Changes to a minibinder against a Streptomyces DUF6299 family protein

The target was a DUF6299 family protein from an unclassified Streptomyces: MVGPLSASAGAQLSSNTVTIDQVGRIASDGAITLTGTYRCSSQPVGPVLIGSQAIQGSSRVHLEGVVATCDGQQRSWRATGRGTETLVPGAASSEATLLHLDFSHGLVPFPKVLTSGTGSLRLQRS

The starting binder had 65 residues: KKYLILDDDDGNTFALEFDDNIASSDDLTFYVYDDDGNPREITKEEAAKYSVHISDDYEYYFYSD

The two are predicted to dock like this:
């Protein structure tokens, strides 16, 4: 069995990544749920958060942040949120960000963007 | 700009405002929200009193404009 892995040597396992699944859900009350995968390496003092949003035309819904586990392994994430703006089933887009809150500079967090991603999204009733 | 919102169960809501390429904590802008939901810009020293740790008791989210 032969694999053409020369272009991926080392970089994939050490890089921070985030993806957003192409299907998202709209609940009957308007809440949006997105899912995806991520990978991140161990970070200094402070948590890593995953923030995400769904965008449809001029409307957007920001989802609640979730805490990431950064151990170099690919993991899944799931976020839900509801905003004042209304999204409908159909085509949309998505964004997600891994954010490190670095507390090594004292008691005030210092935010560092590790990576971000965007994608096409299809919203479906759940 | 990006915003990180921290909202705990005790009724405290904080916000950090920052750019993607921020290099120093002096470039952060901090806000605290009063009981009416109005933001007030605060100093880094005052912010340390309000957002000193992240825990399971916080609800938080962030986004970009």
């Amino acid at each position: 069995m032969v694999g053409p892995l020369s272009a991926s040597a080392g970089a994939q396992l050490s890089s921070n990544t985030v993806t957003i699944d192409q299907v998202g859900r709209i609940a009957s009350d308007g809440a949006i749920t997105l899912t995806g995968t991520y990978r991140c390496s161990s970070q200094p003092v402070g948590p890593v958060l995953i923030g995400s949003q769904a965008i449809q035309g001029s409307s957007r819904v920001h989802l609640e942040g979730v805490v990431a586990t950064c151990d170099g392994q690919q993991r899944s994430w799931r976020a839900t949120g509801r905003g004042t703006e209304t999204l409908v089933p159909g085509a949309a887009s998505s964004e997600a960000t891994l954010l490190h809150l670095d507390f090594s500079h004292g008691l005030v967090p210092f935010p560092k963007v590790l990576t971000s991603g965007t994608g096409s999204l299809r919203l479906q009733r759940s | 700009k990006k915003y990180l919102i921290l909202d705990d169960d005790d009724g405290n809501t904080f916000a950090l405002e920052f750019d993607d390429n921020i290099a120093s904590s002096d470039d952060l802008t901090f806000y605290v929200y009063d009981d009416d939901g109005n933001p007030r810009e605060i100093t880094k020293e005052e912010a340390a009193k309000y957002s000193v740790h992240i825990s399971d008791d916080y609800e938080y989210y962030f986004y970009s404009d």

All structures and outcomes here were computed rather than measured, with each effect derived by comparing predicted interfaces.

The first candidate changed I to L at position 54, a binder loop residue that lay against the target's P47, L101 and F103. Introducing it gave no real shift in predicted binding, so the starting design remained the reference, the best design so far. L54 only grazed F103, which suggested that the lost contacts mattered little in this design.

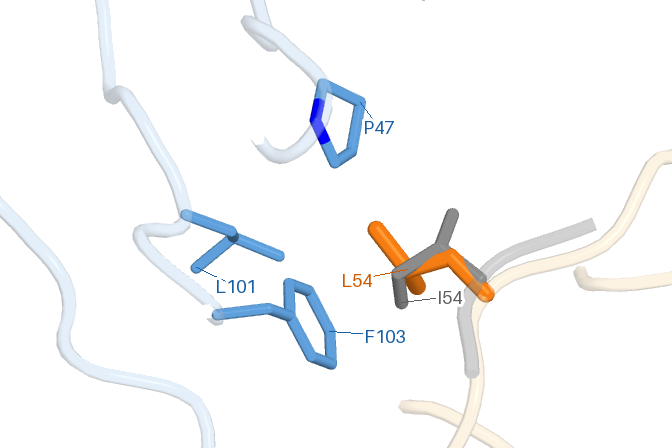
I to L at position 54, with the old side chain gray, the new one orange and target residues P47, L101 and F103 blue. Each close-up shows one of several predicted models, with close polar atoms joined by dashes; a bond that most other predictions lack is treated as absent in the text.

Next came Y to F at position 63, in the binder's fifth strand, where tyrosine rested on the target's H62. With this built in, the target was predicted to find the binder an essentially unchanged partner, and the reference stayed. F63 still met H62, so the contact probably did not need the hydroxyl.

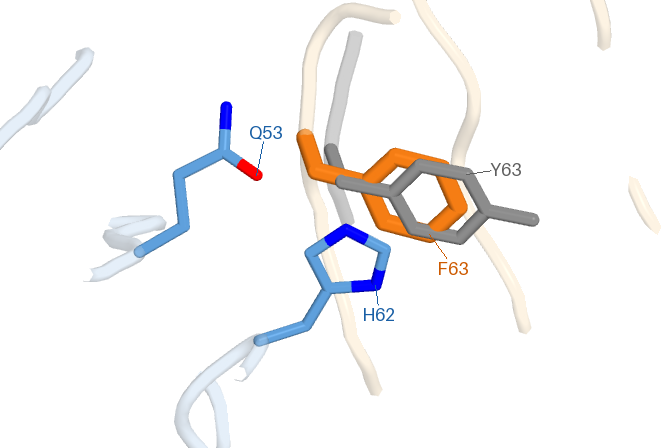
Y to F at position 63, with target residues Q53 and H62.

The third candidate combined L to Y at position 16, in the second strand, with S to Y at loop position 25. L16 had touched the target's P109, while S25 had scarcely reached its F110. Set against the reference, the variant was judged better in predicted binding, and both changes were carried forward. Y16 stayed on P109, while Y25 lay against the target's H105, V108, P109 and F110 and hydrogen-bonded to the V108 backbone. The binder's L4 and I22 also gained contacts with target L99 and P111, respectively. A large ring with a polar tip plausibly suited this mostly hydrophobic target loop, though neither change was tested alone.

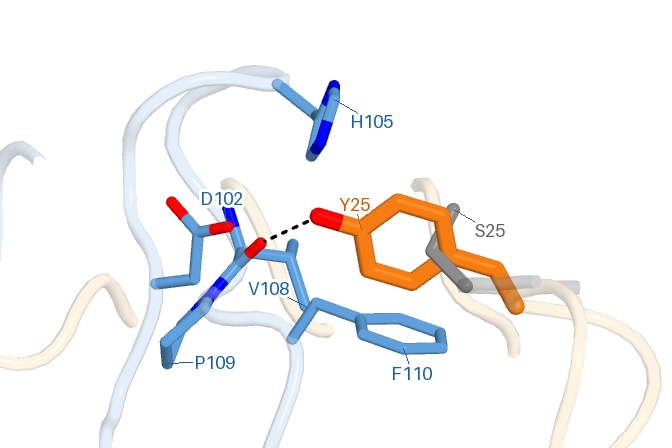
S to Y at position 25, with target residues D102, H105, V108, P109 and F110.

Y to F at position 25 was then paired with F to Y at position 62, in the fifth strand. Y25 had held the target loop, and F62 had covered the target's G51, T97 and L99. This pair was predicted to bind far more loosely and was dropped. The binder could not be placed reliably on the target. Losing the hydrogen bond at 25 or burying a hydroxyl at 62 could each have been responsible.

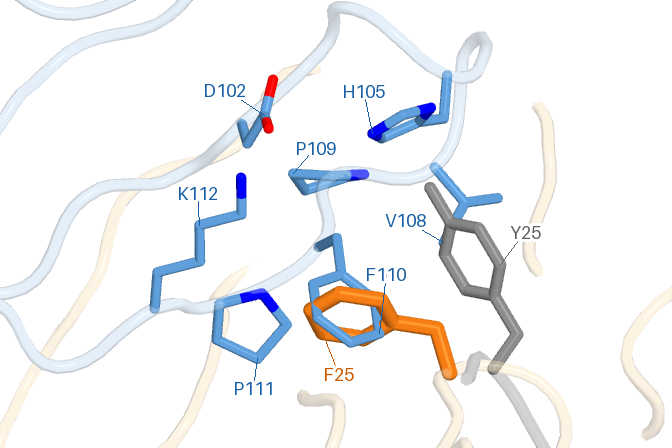
Y to F at position 25, overlaid on the reference pose, with target residues including H105, V108, P109 and F110.

Another candidate changed F to Y at position 18, a second-strand residue touching the target's P111. Swapped into the reference, it severely impaired predicted binding and was not kept. No dependable bound structure emerged. The only addition was a hydroxyl, which may have been costly to accommodate in hydrophobic surroundings.

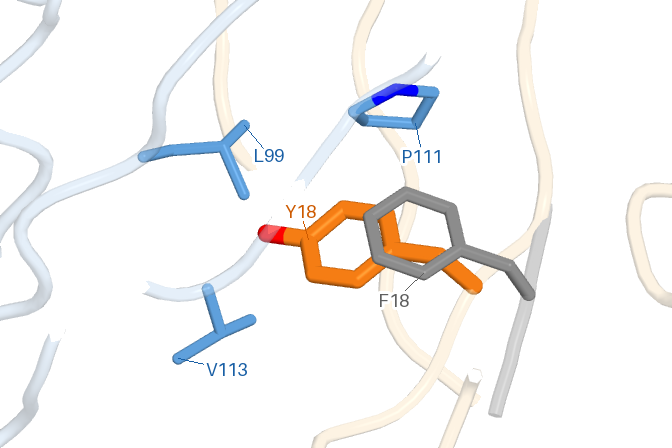
F to Y at position 18, with target residues L99, P111 and V113.

In the binder's helix, A to Y at position 48 replaced a residue that only brushed the target's V108. Applied to the reference, it disfavored modelled binding and was set aside. Y48 made just a glancing contact with target L107, so the extra bulk apparently added little useful packing.

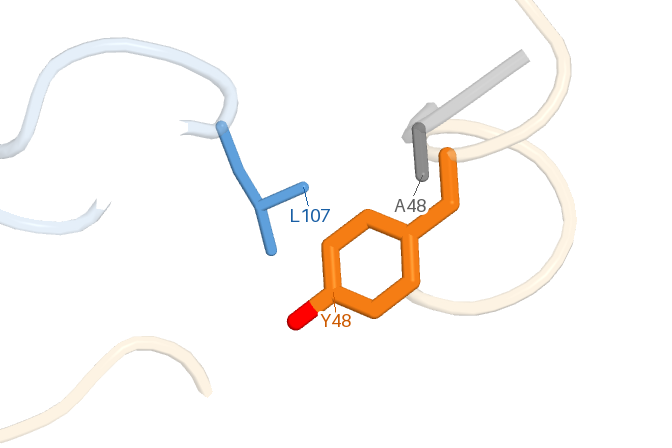
A to Y at position 48 near target L107, with the old binder overlaid on the new pose.

The seventh candidate joined Y to L at position 16 with Y to E at position 63, whose rings had rested on the target's P109 and H62, respectively. Introducing both gave a decline in predicted binding, and the reference stood. E63 still met H62, but L16 hardly reached P109. The binder's K2, I22 and Y61 also lost their respective contacts with target V113, P111 and L63. The interface seemed to have loosened broadly, though the cause could have been either change.

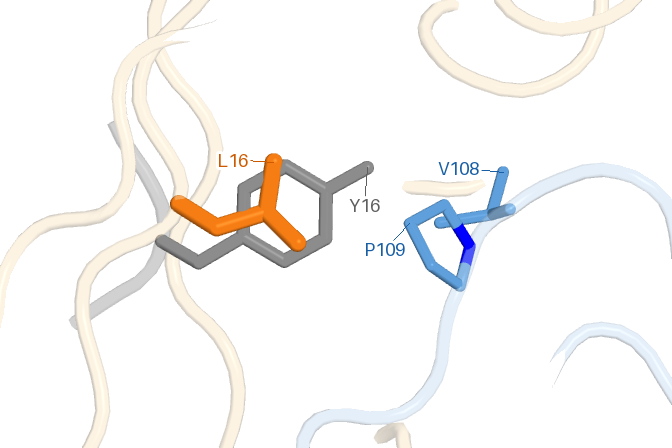
Y to L at position 16, with target residues V108 and P109.

I to G at position 22 altered a binder loop residue lying against the target's F110 and P111. With this engineered in, the target was expected to find the binder a far looser partner, so I22 stayed. The binder's placement became uncertain. Glycine removes the side chain and frees the backbone, which probably cost both packing and loop shape.

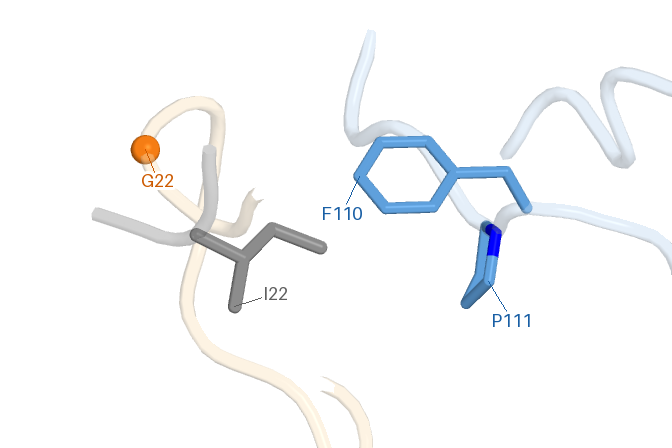
I to G at position 22, with target residues F110 and P111.

Two loop changes followed, L to G at position 28 and D to E at position 56. L28 had touched the target's P111, and D56 had skimmed its V67. Compared with the reference, the variant's predicted binding was judged far worse, and it was discarded. There was no reliable structure to inspect. Losing the leucine seemed the likelier cause, but the pairing left that unproven.

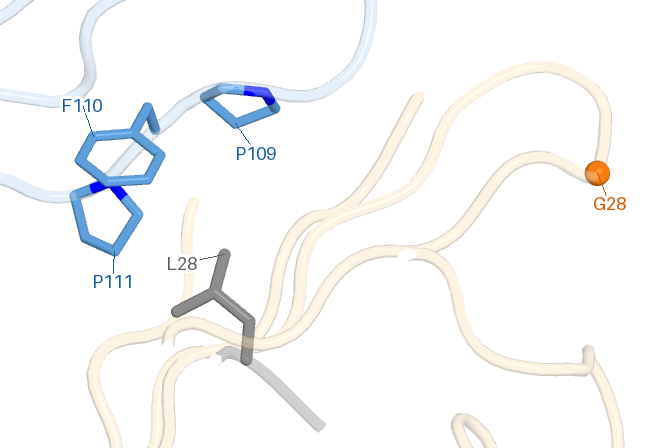
L to G at position 28, overlaid on the reference pose, with target residues P109, F110 and P111.

The tenth candidate changed Y to F at loop position 60. Y60 had lain against the target's L49 and G65, with a hydrogen bond between its backbone and that of G65. This variant was predicted to bind more tightly and became the reference. F60 kept those interactions and added target V66. A ring without a hydroxyl probably settled more easily onto this nonpolar patch.

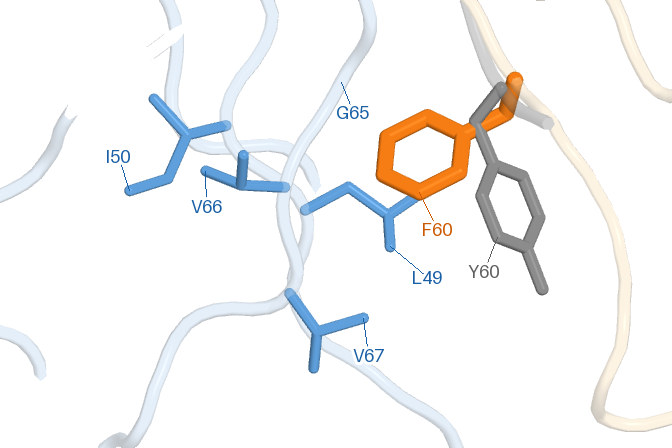
Y to F at position 60, with target residues L49, I50, G65, V66 and V67.

L to I at position 28 then came with A to L at helix position 47. L28 had rested on the target's P111, while A47 had only just reached its V108. Swapped into the reference, the pair greatly boosted predicted binding, and both were kept. I28 met target F110 as well as P111, and L47 settled against V108. The binder's Y16 gained a hydrogen bond to the target's P109 backbone, and its I54 gained contacts with P47 and L49, while its K2 and F62 lost target V113 and G51, respectively. Fuller hydrophobic packing around the target loop was a likely reason, but the credit could not be divided.

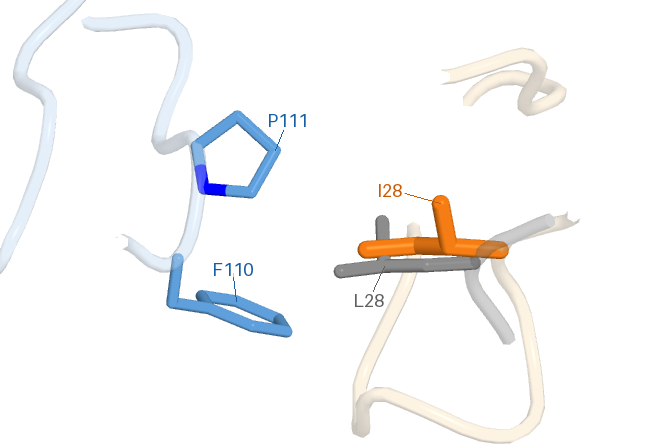
L to I at position 28, with target residues F110 and P111.

F to R at position 60 replaced a residue that now touched the target's L49, G65, V66 and V67. Applied to the reference, it strongly disfavored computed binding and was rejected. No bound arrangement could be trusted. A flexible, charged side chain presumably fitted poorly on a patch that had accepted tyrosine and preferred phenylalanine.

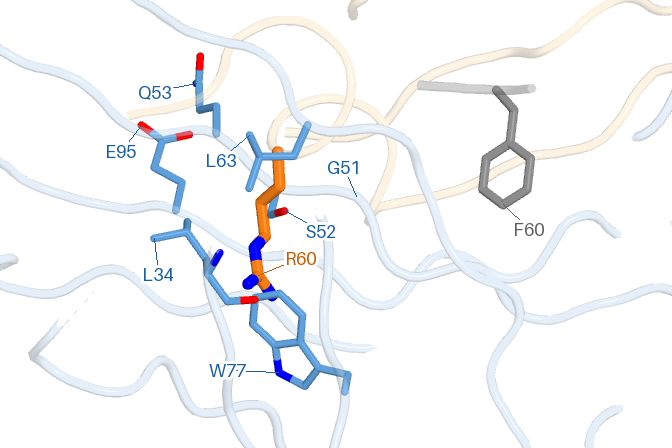
F to R at position 60, overlaid on the reference pose, with target residues including G51, S52, Q53 and L63.

The next candidate combined K to E at helix position 44 with E to V at loop position 59. K44 had leaned on the target's V108, and E59 had sat against the like-charged target residue E64. Introducing the two gave a steep decline in predicted binding, and neither was kept. The complex could not be modelled with confidence. Any benefit from easing the charge repulsion was evidently outweighed, but this pair could not show by what.

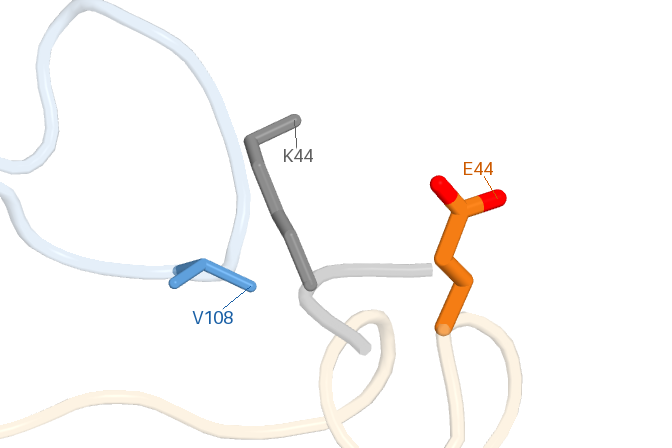
K to E at position 44, overlaid on the reference pose, with target V108.

Y to W at position 16 was tried with S to K at loop position 24. Y16 had touched the target's P109 and P111 and hydrogen-bonded to the P109 backbone, while S24 had grazed its F110. With both built in, the target was predicted to find the binder a much looser partner, and the reference held. The docking was uncertain. Tryptophan may have been too bulky or missed the hydrogen bond, although the new lysine could also have contributed.

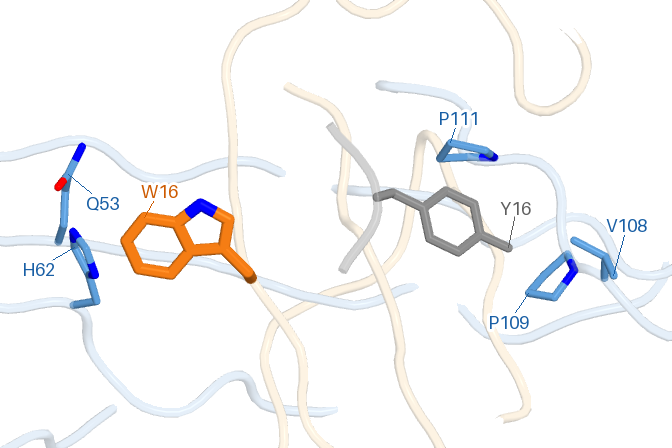
Y to W at position 16, overlaid on the reference pose, with target residues including V108, P109 and P111.

K to E at position 44 was then tested alone, again replacing the lysine beside target V108. Weighed against the reference, its predicted binding was judged far worse, so K44 stayed. The binder again lacked a reliable placement. This change was enough to account for the earlier result with valine at 59, whose own effect remained unknown. Contact with an uncharged valine did not readily explain the loss. Lysine's long hydrocarbon stem may have mattered, or its charge within an acidic binder.

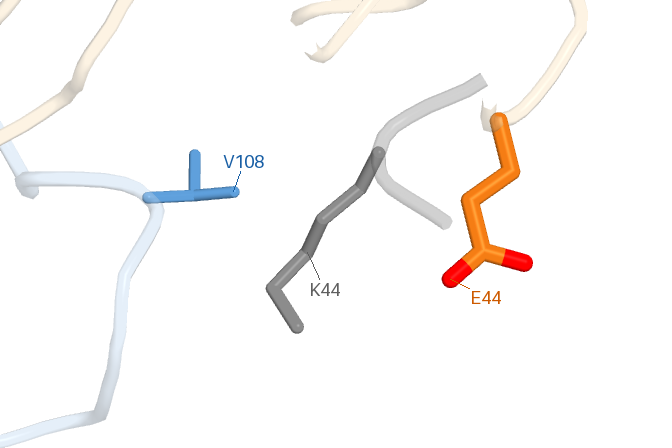
K to E at position 44 alone, overlaid on the reference pose, with target V108.

K to N at position 2 changed a first-strand residue that by now had no consistent contact with the target. This variant was predicted to bind much like the reference, which was retained. N2 made no lasting contact either, as might be expected at the margin of an interface.

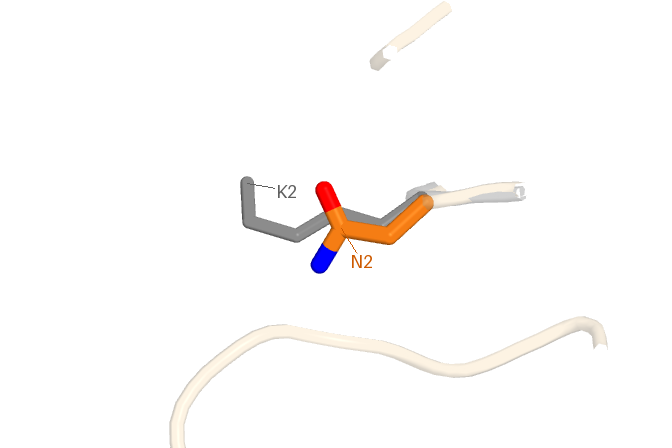
K to N at position 2, with no target residue close enough to be drawn.

F to L at position 30 replaced a third-strand ring resting on the target's V108. Swapped into the reference, it sharply impaired predicted binding and was dropped. No convincing complex was obtained. Leucine is also hydrophobic, so the ring's size and shape probably mattered, either against V108 or within the binder's own core.

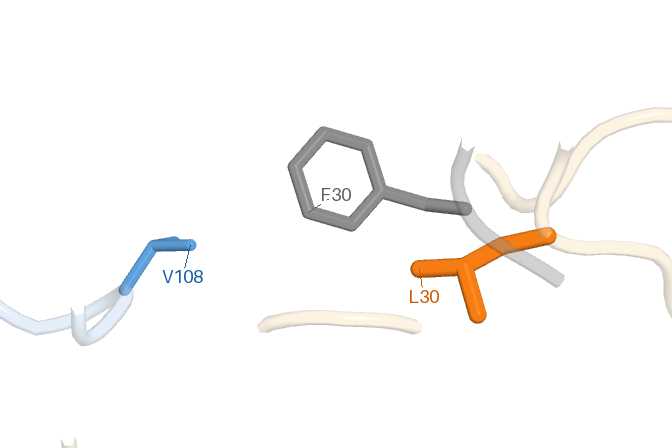
F to L at position 30, overlaid on the reference pose, with target V108.

Y to Q at position 16 was combined with E to V at position 59. Y16 had engaged the target's P109 and P111, and E59 had lain against its E64. Applied to the reference, the pair strongly disfavored predicted binding and was not adopted. The binder's position was left in doubt. Glutamine can donate a hydrogen bond but offers no ring to the prolines, a plausible cause that could not be separated from the change at 59.

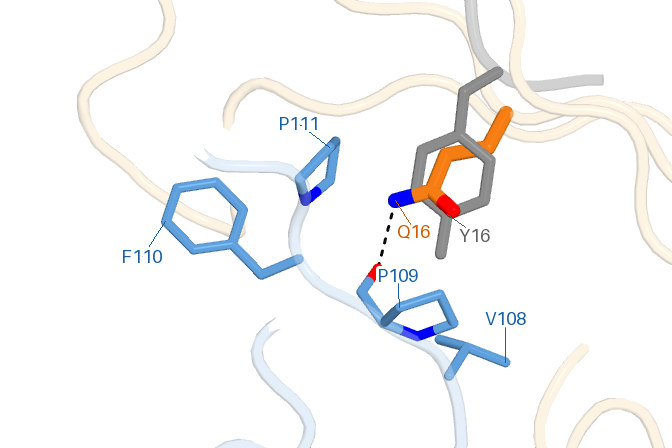
Y to Q at position 16, with target residues V108, P109, F110 and P111.

The best design overall was the eleventh candidate: KKYLILDDDDGNTFAYEFDDNIASYDDITFYVYDDDGNPREITKEELAKYSVHISDDYEFYFYSD

It carried L to Y at position 16, S to Y at 25, L to I at 28, A to L at 47 and Y to F at 60. Its predicted binding was far better than that of the start, and its interface was modelled with confidence.

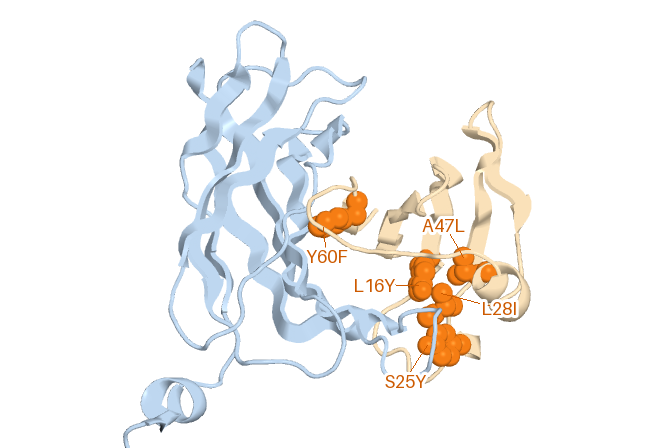
The whole final complex, with the target pale blue, the binder pale orange and the side chains that differ from the start as orange spheres.

The predictions favored a binder that enclosed the target's V108 to P111 stretch in hydrophobic side chains. On the binder, that meant phenylalanines at 18 and 30, isoleucines at 22 and 28, leucine at 47, and tyrosines at 16 and 25 that also hydrogen-bonded to the target backbone, with lysine alongside at 44. Single changes supported the choices at 18, 22, 30 and 44, while the others rested on paired changes. A second patch, around the target's L49 and G65 to V67, favored phenylalanine at binder position 60. The binder's L4, I54 and F62 covered neighboring hydrophobic surface that included target L99 and L101, and positions 2, 54 and 63 tolerated the mild changes tried.

The predictions argued against an added hydroxyl at 18, glycine at 22, leucine at 30, glutamate at 44, tyrosine at 48 and arginine at 60. Less directly, they also argued against replacing the tyrosines at 16 and 25 or removing the side chain at 28.